# Reshaping a minibinder against a clostridial L,D-transpeptidase domain protein

Target, an L,D-TPase catalytic domain-containing protein from Clostridia: MAMSRLTERYSFTRSRMHISIPDLRLTLWVGGQVHGSYPCALGRPSTPTPAGRWAVRTRTVDPSWQVLGTRWLGLNVPTGNYGIHGTNAPWSIGRFVSNGCIRMHNRDIETIFPLCPIGTPVQITGSYRGAGPGSGSSGEIRRTSRGPEVSRLQARLRDLGFSPGSVDGSCGPRTEQAVMAFQRRRGLPATGVVGPDTRRALGL

Starting binder, 69 residues: MPFSEEAEQEFLSQFDDWSPEEMRAYLLRKGRENPAYDAEGQAAREAESEEDLAQALFNLGYFREMLKE

Folding the sequences together gives this model.
């Protein structure tokens, strides 16, 4: 079997990115192995991040618009100017708050940027069902969540030395702030939302 | 699913006798004909070497395989 001339002469970047809408995470794969997994912010339900199979089309270091943070990876989505970018609002990571773009911490996008040349495949999967506010049955706990899982969260935060307020099964401002404090202590995104990574770190 | 080594070789071998100019023209055409390959067309516009063009061809082949699934 003869090897292609191009394969004999060059080493190819074999990166791809996967973004899970329900998990609010971006995973970078290189050569069939997970290179890293990062929290992200995605579009609100009213301005959703477009599911589909895309690719990096443009790349900018230190874009002039501060909301884009330190790096921009534009996507070839035909319905709008979507991209993966940093942020000047790191507290927004892990939430459905953007106009459809994928936000990352500046440090995280700086890490993946050199591994994602133009043409890097980007697959965005999942739906916004169960991702809206007040949906506690999907395992996420956020502001306005109620129930015994919120009581367990509050008790665990108190046991770990954070101040969630009363253990009353209602995720109010004090519980949200305590989650954010916990997340900062553990190096997680300080979203105030208890998703899979935060639940794991809490031992829930 | 990963771009298999056999599929990679089969796809890339079609360009073995191509010049960089031919590779660029192919990538530009693919981007114009199908929005799914717009990124590869842009990469061809910005390419400064045969290596850049080869990377764009590799990415196009990988994306073709991903779209089949």
């Amino acid at each position: 079997m003869a090897m292609s001339r191009l394969t004999e002469r060059y080493s190819f970047t074999r990166s791809r990115m996967h973004i899970s809408i329900p998990d609010l995470r971006l995973t970078l794969w290189v050569g069939g192995q997970v290179h890293g997994s990062y929290p992200c912010a995605l579009g609100r339900p009213s301005t959703p991040t477009p599911a589909g199979r895309w690719a990096v089309r443009t790349r900018t270091v230190d874009p002039s618009w501060q909301v884009l943070g330190t790096r921009w990876l534009g996507l070839n989505v035909p319905t709008g100017n979507y991209g993966i970018h940093g942020t000047n609002a790191p507290w927004s990571i892990g939430r459905f708050v953007s106009n459809g773009c994928i936000r990352m911490h500046n440090r995280d996008i700086e890490t993946i940027f050199p591994l994602c040349p133009i043409g890097t495949p980007v697959q965005i999967t999942g739906s916004y069902r169960g991702a809206g506010p007040g949906s506690g049955s999907s395992g996420e706990i956020r502001r306005t969540s109620r129930g015994p899982e919120v009581s367990r969260l509050q008790a665990r935060l108190r046991d770990l030395g954070f101040s969630p307020g009363s253990v009353d099964g209602s995720c109010g401002p004090r519980t949200e702030q305590a989650v954010m404090a916990f997340q900062r202590r553990r190096g997680l995104p300080a979203t105030g939302v208890v998703g899979p990574d935060t639940r794991r770190a809490l031992g829930l | 699913m990963p771009f298999s080594e056999e599929a990679e070789q089969e796809f890339l071998s079609q360009f073995d006798d191509w010049s960089p100019e031919e590779m660029r023209a192919y990538l530009l055409r693919k981007g114009r004909e199908n929005p799914a390959y717009d990124a590869e067309g842009q990469a061809a516009r910005e390419a400064e070497s045969e290596e850049d063009l080869a990377q764009a061809l590799f990415n196009l082949g990988y994306f073709r395989e991903m779209l089949k699934e």

The site combines the target's N-terminal helix and loops with neighboring strands, and the binder approaches it mainly through helices 1, 3 and 4. Below, residues belong to the binder unless labeled as the target's. All structures and outcomes are computational predictions, and none has been measured. Each variant is compared with the parent sequence, the best design so far.

## 1. Glu46→Ser + Phe63→Leu

Glu46 grazes target Ile118, and Phe63 packs against target Arg53. The variant is computed to be unfavorable. Ser46 meets target Arg57, but Leu63 hardly reaches target Arg53, so losing the broad aromatic face may contribute.

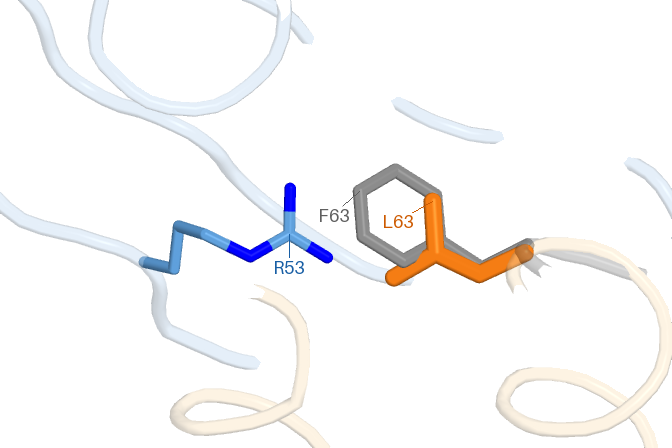
Phe63→Leu near target Arg53, with the old binder overlaid on the new pose (old side chain gray, new orange, target residues blue). Throughout, dashed lines are the polar contacts of just the one model drawn; the text follows the consensus of the predictions, so the two can differ.

## 2. Gln55→Asn + Phe58→Tyr

In helix 4, Gln55 contacts target Phe12 and Thr13, hydrogen-bonding to the latter's backbone, while Phe58 rests on target Phe12 and Arg14. The computed effect is strongly unfavorable, and no reliable pose emerges. A shorter amide may miss the backbone, or the added hydroxyl may fit poorly.

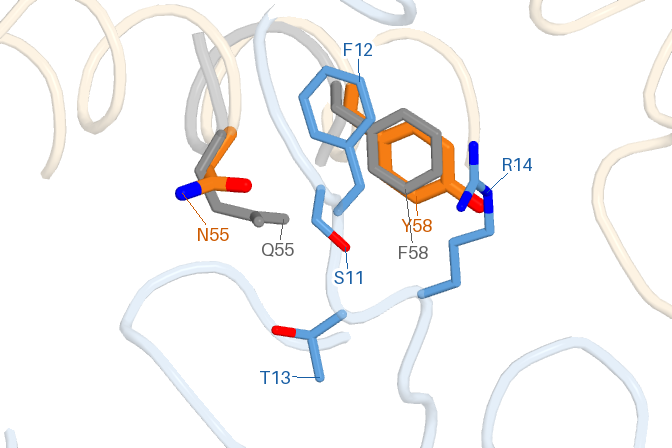
Gln55→Asn and Phe58→Tyr beside target Phe12, Thr13 and Arg14.

## 3. Pro20→Glu + Lys30→Arg + Tyr37→Asn

None of the old residues keeps a steady target contact. Together the changes are computed to be favorable, and this variant becomes the parent sequence. Only Asn37 reaches the target, at its Asn76, while Ala36, Glu46 and Gln55 gain packing on target Pro78, Ile118 and Pro117, respectively. A smaller loop residue may let the binder settle closer, though the helix 2 changes could also matter.

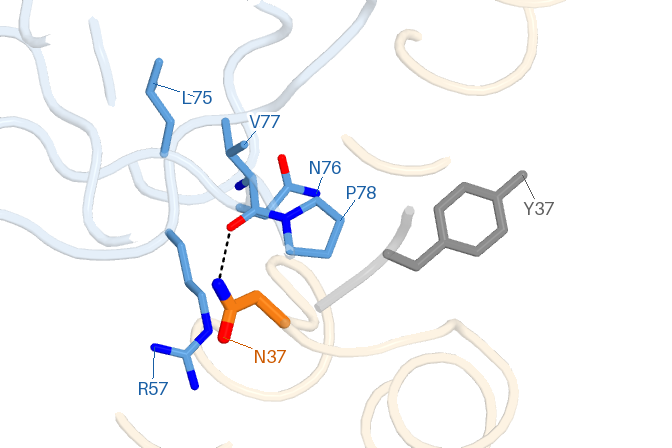
Tyr37→Asn near target Asn76 and Pro78, with the old binder overlaid on the new pose.

## 4. Asp38→Pro + Lys68→Leu

Asp38 forms a salt bridge with target Arg57; Lys68 only brushes target Arg53. This pair is computed to be highly unfavorable, leaving the pose uncertain. Proline cannot supply the charge, a plausible cause.

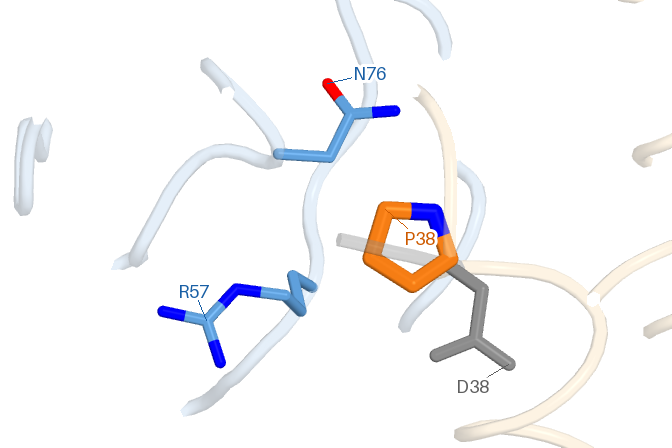
Asp38→Pro near target Arg57 and Asn76.

## 5. Glu10→Val + Gln55→Glu + Leu67→Met

Glu10 has no lasting contact, Gln55 bonds to the backbone of target Thr13, and Leu67 packs and hydrogen-bonds at target Arg53. The result is computed to be very unfavorable, with no dependable placement. Glutamate keeps glutamine's length but loses its hydrogen-bond donor, so position 55 may need both.

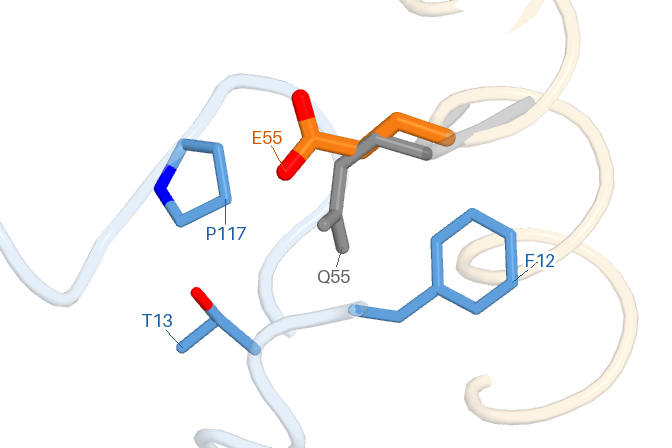
Gln55→Glu among target Phe12, Thr13 and Pro117.

## 6. Glu8→Arg + Glu46→Met + Tyr62→Phe

Glu8 pairs with target Arg14, Glu46 lies against target Ile118, and Tyr62 contacts target Arg16 and Pro121. The combination is computed to be sharply unfavorable and cannot be placed with confidence. Turning a salt bridge into a meeting of positive charges is one likely cost.

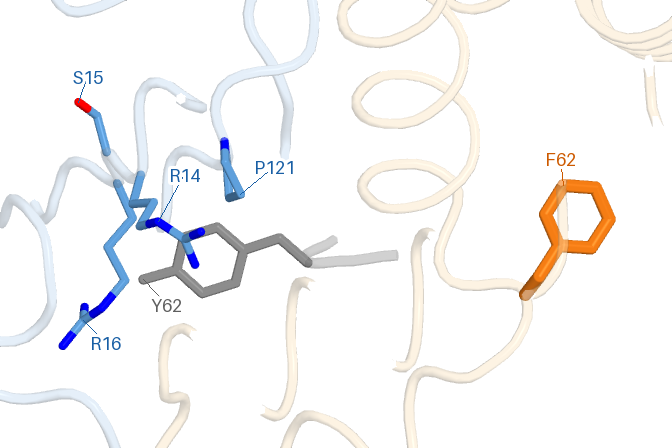
Tyr62→Phe near target Arg16 and Pro121, with the variant overlaid on the earlier pose.

## 7. Met1→Gln + Glu8→Asp + Glu69→Phe

Terminal Met1 and Glu69 lightly touch target Arg16 and Arg53, respectively, and Glu8 holds its salt bridge. The computed outcome is heavily unfavorable, without a trustworthy pose. Aspartate retains the charge but may be too short to reach target Arg14.

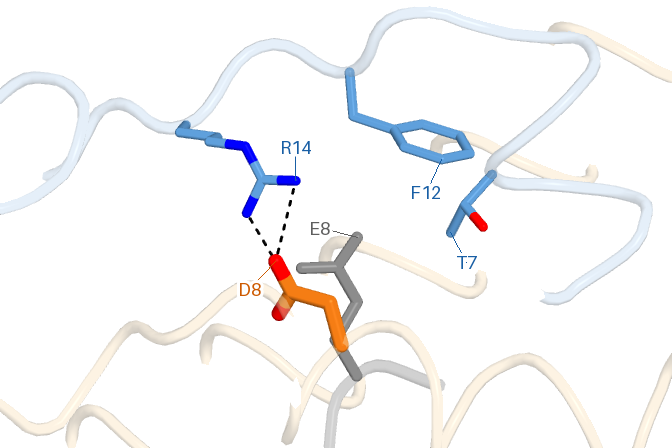
Glu8→Asp near target Thr7, Phe12 and Arg14.

## 8. Arg45→Lys + Glu50→Ser + Glu69→Ile

Arg45 sits near the like-charged target Arg57, and Glu69 skims target Arg53. Glu50 makes a salt bridge to target Arg9 and packs and hydrogen-bonds with target Tyr10. These changes are computed to be markedly unfavorable. Lys45 and Ile69 have no steady contact, and Ser50 scarcely meets target Tyr10. Losing the glutamate's interactions probably outweighs any relief from repulsion.

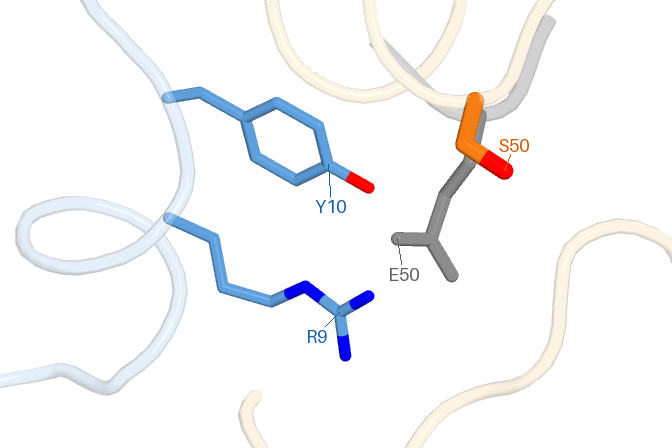
Glu50→Ser beside target Arg9 and Tyr10.

## 9. Asn37→Phe + Phe58→Leu

Asn37 touches target Asn76, and Phe58 covers target Phe12 and Arg14. The variant is computed to be strongly unfavorable, and its pose is unresolved. Restoring bulk to the loop, removing the flat ring at 58, or both could be responsible.

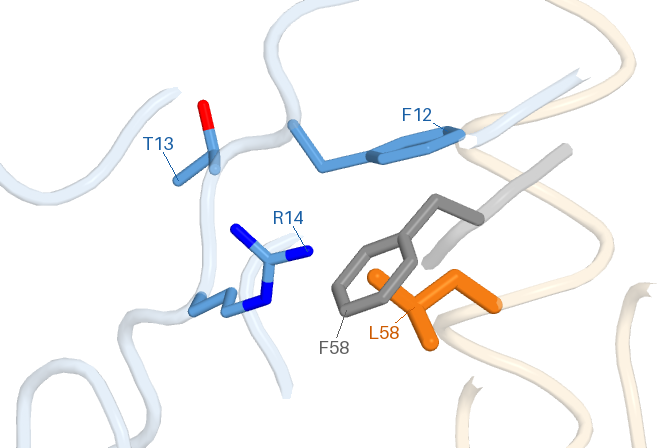
Phe58→Leu beside target Phe12, Thr13 and Arg14.

## 10. Ala7→Glu + Glu40→Ala

Neither Ala7 in helix 1 nor Glu40 in helix 3 steadily contacts the target. The pair is computed to be favorable and is carried into the parent sequence. Neither new residue engages the target either. Asp38 adds packing on target Arg57 while Ala36 leaves target Pro78, an exchange that does not clearly explain the gain.

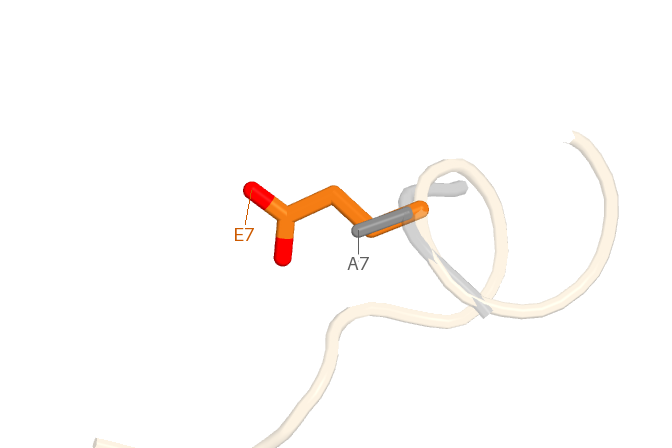
Ala7→Glu, with no target residue close enough to draw.

## 11. Ala39→Phe + Ala43→Gln

Ala39 lightly borders several target residues, including Ala55 and Gly119, and Ala43 packs against target Ile118. The computed effect is very unfavorable. Phe39 packs on target Ala55 and Gly119, and Gln43 bonds to the backbone of target Ile118, yet Gln9, Leu12 and Trp18 lose hydrogen bonds to the target's N-terminal segment. Extra bulk on helix 3 may pry that distant edge loose.

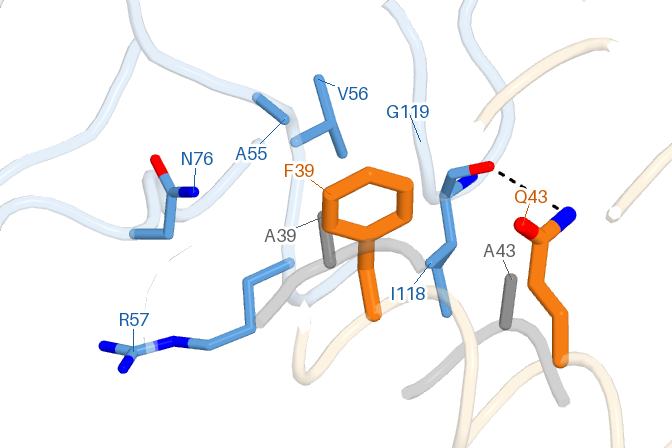
Ala39→Phe and Ala43→Gln near target Ala55, Ile118 and Gly119.

## 12. Glu8→Gln + Glu69→Asn

Glu8 is the salt-bridge partner of target Arg14, whereas Glu69 is marginal at target Arg53. This variant is computed to be unfavorable. Asn69 remains marginal, and Gln8 has no steady contact. With the arginine and aspartate variants, this suggests position 8 needs both negative charge and reach.

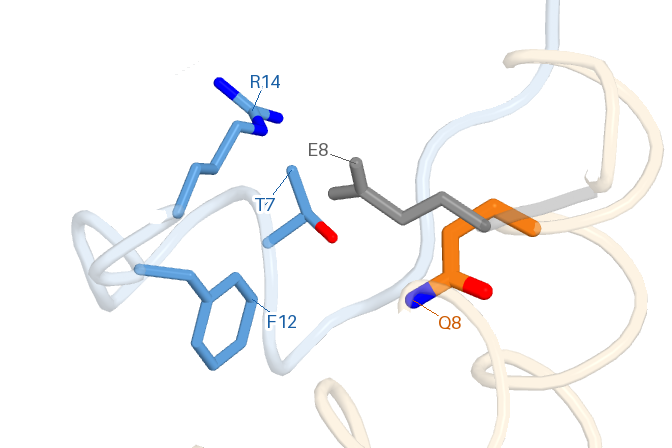
Glu8→Gln near target Thr7, Phe12 and Arg14.

## 13. Ala54→Leu + Tyr62→Lys

Ala54 nestles against target Leu6, Tyr10 and Phe12; Tyr62 lies on target Arg16 and Pro121. The outcome is computed to be highly unfavorable. Leu54 keeps the same neighbors, Lys62 retains only a faint touch on target Pro121, and Leu12 and Trp18 lose backbone hydrogen bonds to the target. Leucine may act as a wedge, while lysine brings positive charge toward an arginine.

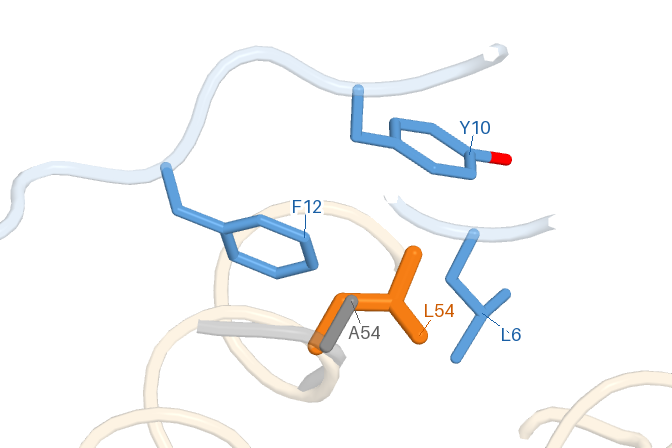
Ala54→Leu against target Leu6, Tyr10 and Phe12.

## 14. Gln42→Tyr + Phe58→Ser

Gln42 packs on target Arg57 and Ile118, and Phe58 on target Phe12 and Arg14. Together the changes are computed to be unfavorable. Tyr42 keeps only target Arg57, Ser58 keeps only target Phe12, and Gln9 loses hydrogen bonds as helix 1 changes contacts. As with tyrosine and leucine, the replacement at 58 may not match phenylalanine's fit.

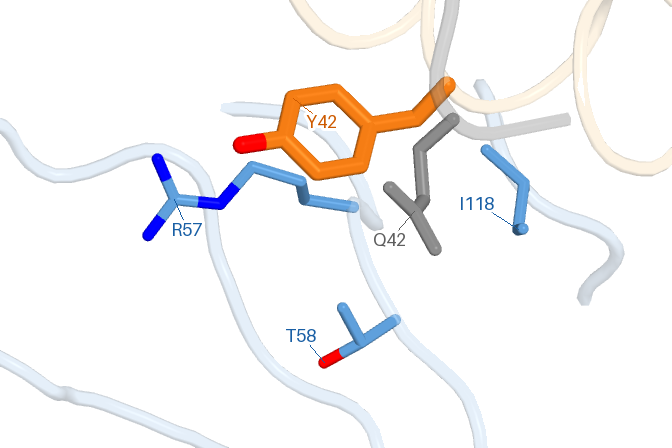
Gln42→Tyr near target Arg57 and Ile118.

## 15. Trp18→Met + Arg64→Ile

Trp18, in a loop, hydrogen-bonds through its backbone to target Arg5; Arg64 has no steady contact. The variant is computed to be favorable and becomes the parent sequence. Met18 preserves the backbone bond, and Ile64 stays unengaged. Gln9 and Gln42 gain hydrogen bonds to target Ser4 and Arg57, respectively, while Leu12 and Asp16 lose theirs to target Ser4. Any benefit seems indirect.

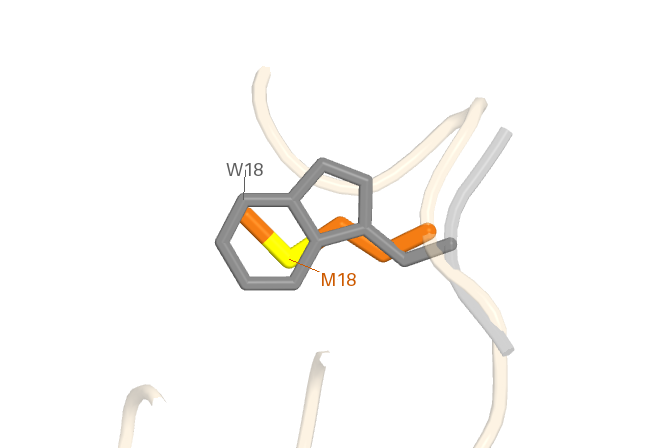
Trp18→Met, with no target residue close enough to draw.

## 16. Ala43→Pro + Glu51→Met

Ala43 rests on target Ile118, and Glu51 on target Tyr10. The pair is computed to be severely unfavorable. Both replacements keep those partners, but the pose shifts and Gln9 loses contacts with target Met3, Ser4 and Thr7. Proline may distort helix 3.

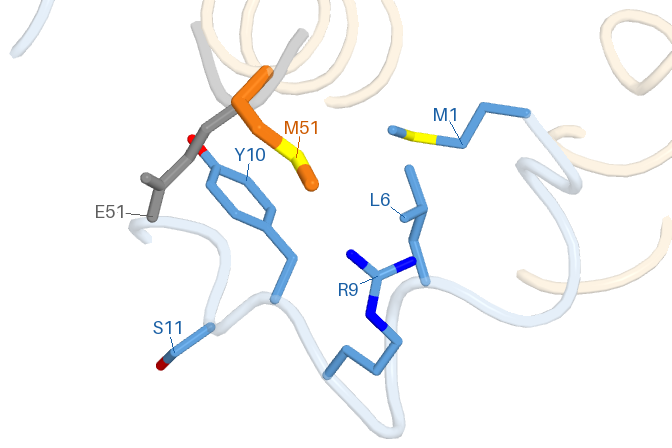
Glu51→Met near target Arg9 and Tyr10.

## What the target asks of a binder

The best design is variant 15: MPFSEEEEQEFLSQFDDMSEEEMRAYLLRRGRENPANDAAGQAAREAESEEDLAQALFNLGYFIEMLKE

It carries Ala7→Glu + Trp18→Met + Pro20→Glu + Lys30→Arg + Tyr37→Asn + Glu40→Ala + Arg64→Ile. It is computed to be far more favorable than the start, with a confidently predicted interface.

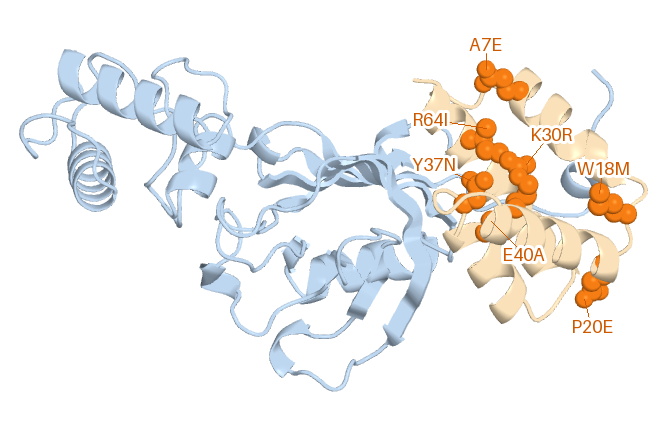
The final complex, with the target pale blue, the binder pale orange and changed side chains as orange spheres.

Because changes always came in groups, preferences at single positions are inferences. The predictions favor acidic partners for the target's arginines: Glu8 for its Arg14, Asp38 for its Arg57, and Glu50 for its Arg5 and Arg9. They favor glutamines at 9, 42 and 55 for hydrogen bonding, and aromatic packing from Phe58, Tyr62 and Phe63 across target Phe12, Arg16 and Pro121. Small alanines appear to suit positions 39, 43 and 54.

The computed gains come from positions with little direct side-chain contact. The predictions argue against shortening or neutralizing the salt-bridging residues, replacing the helix 4 aromatics, crowding the close-packed alanines, or putting proline in helix 3.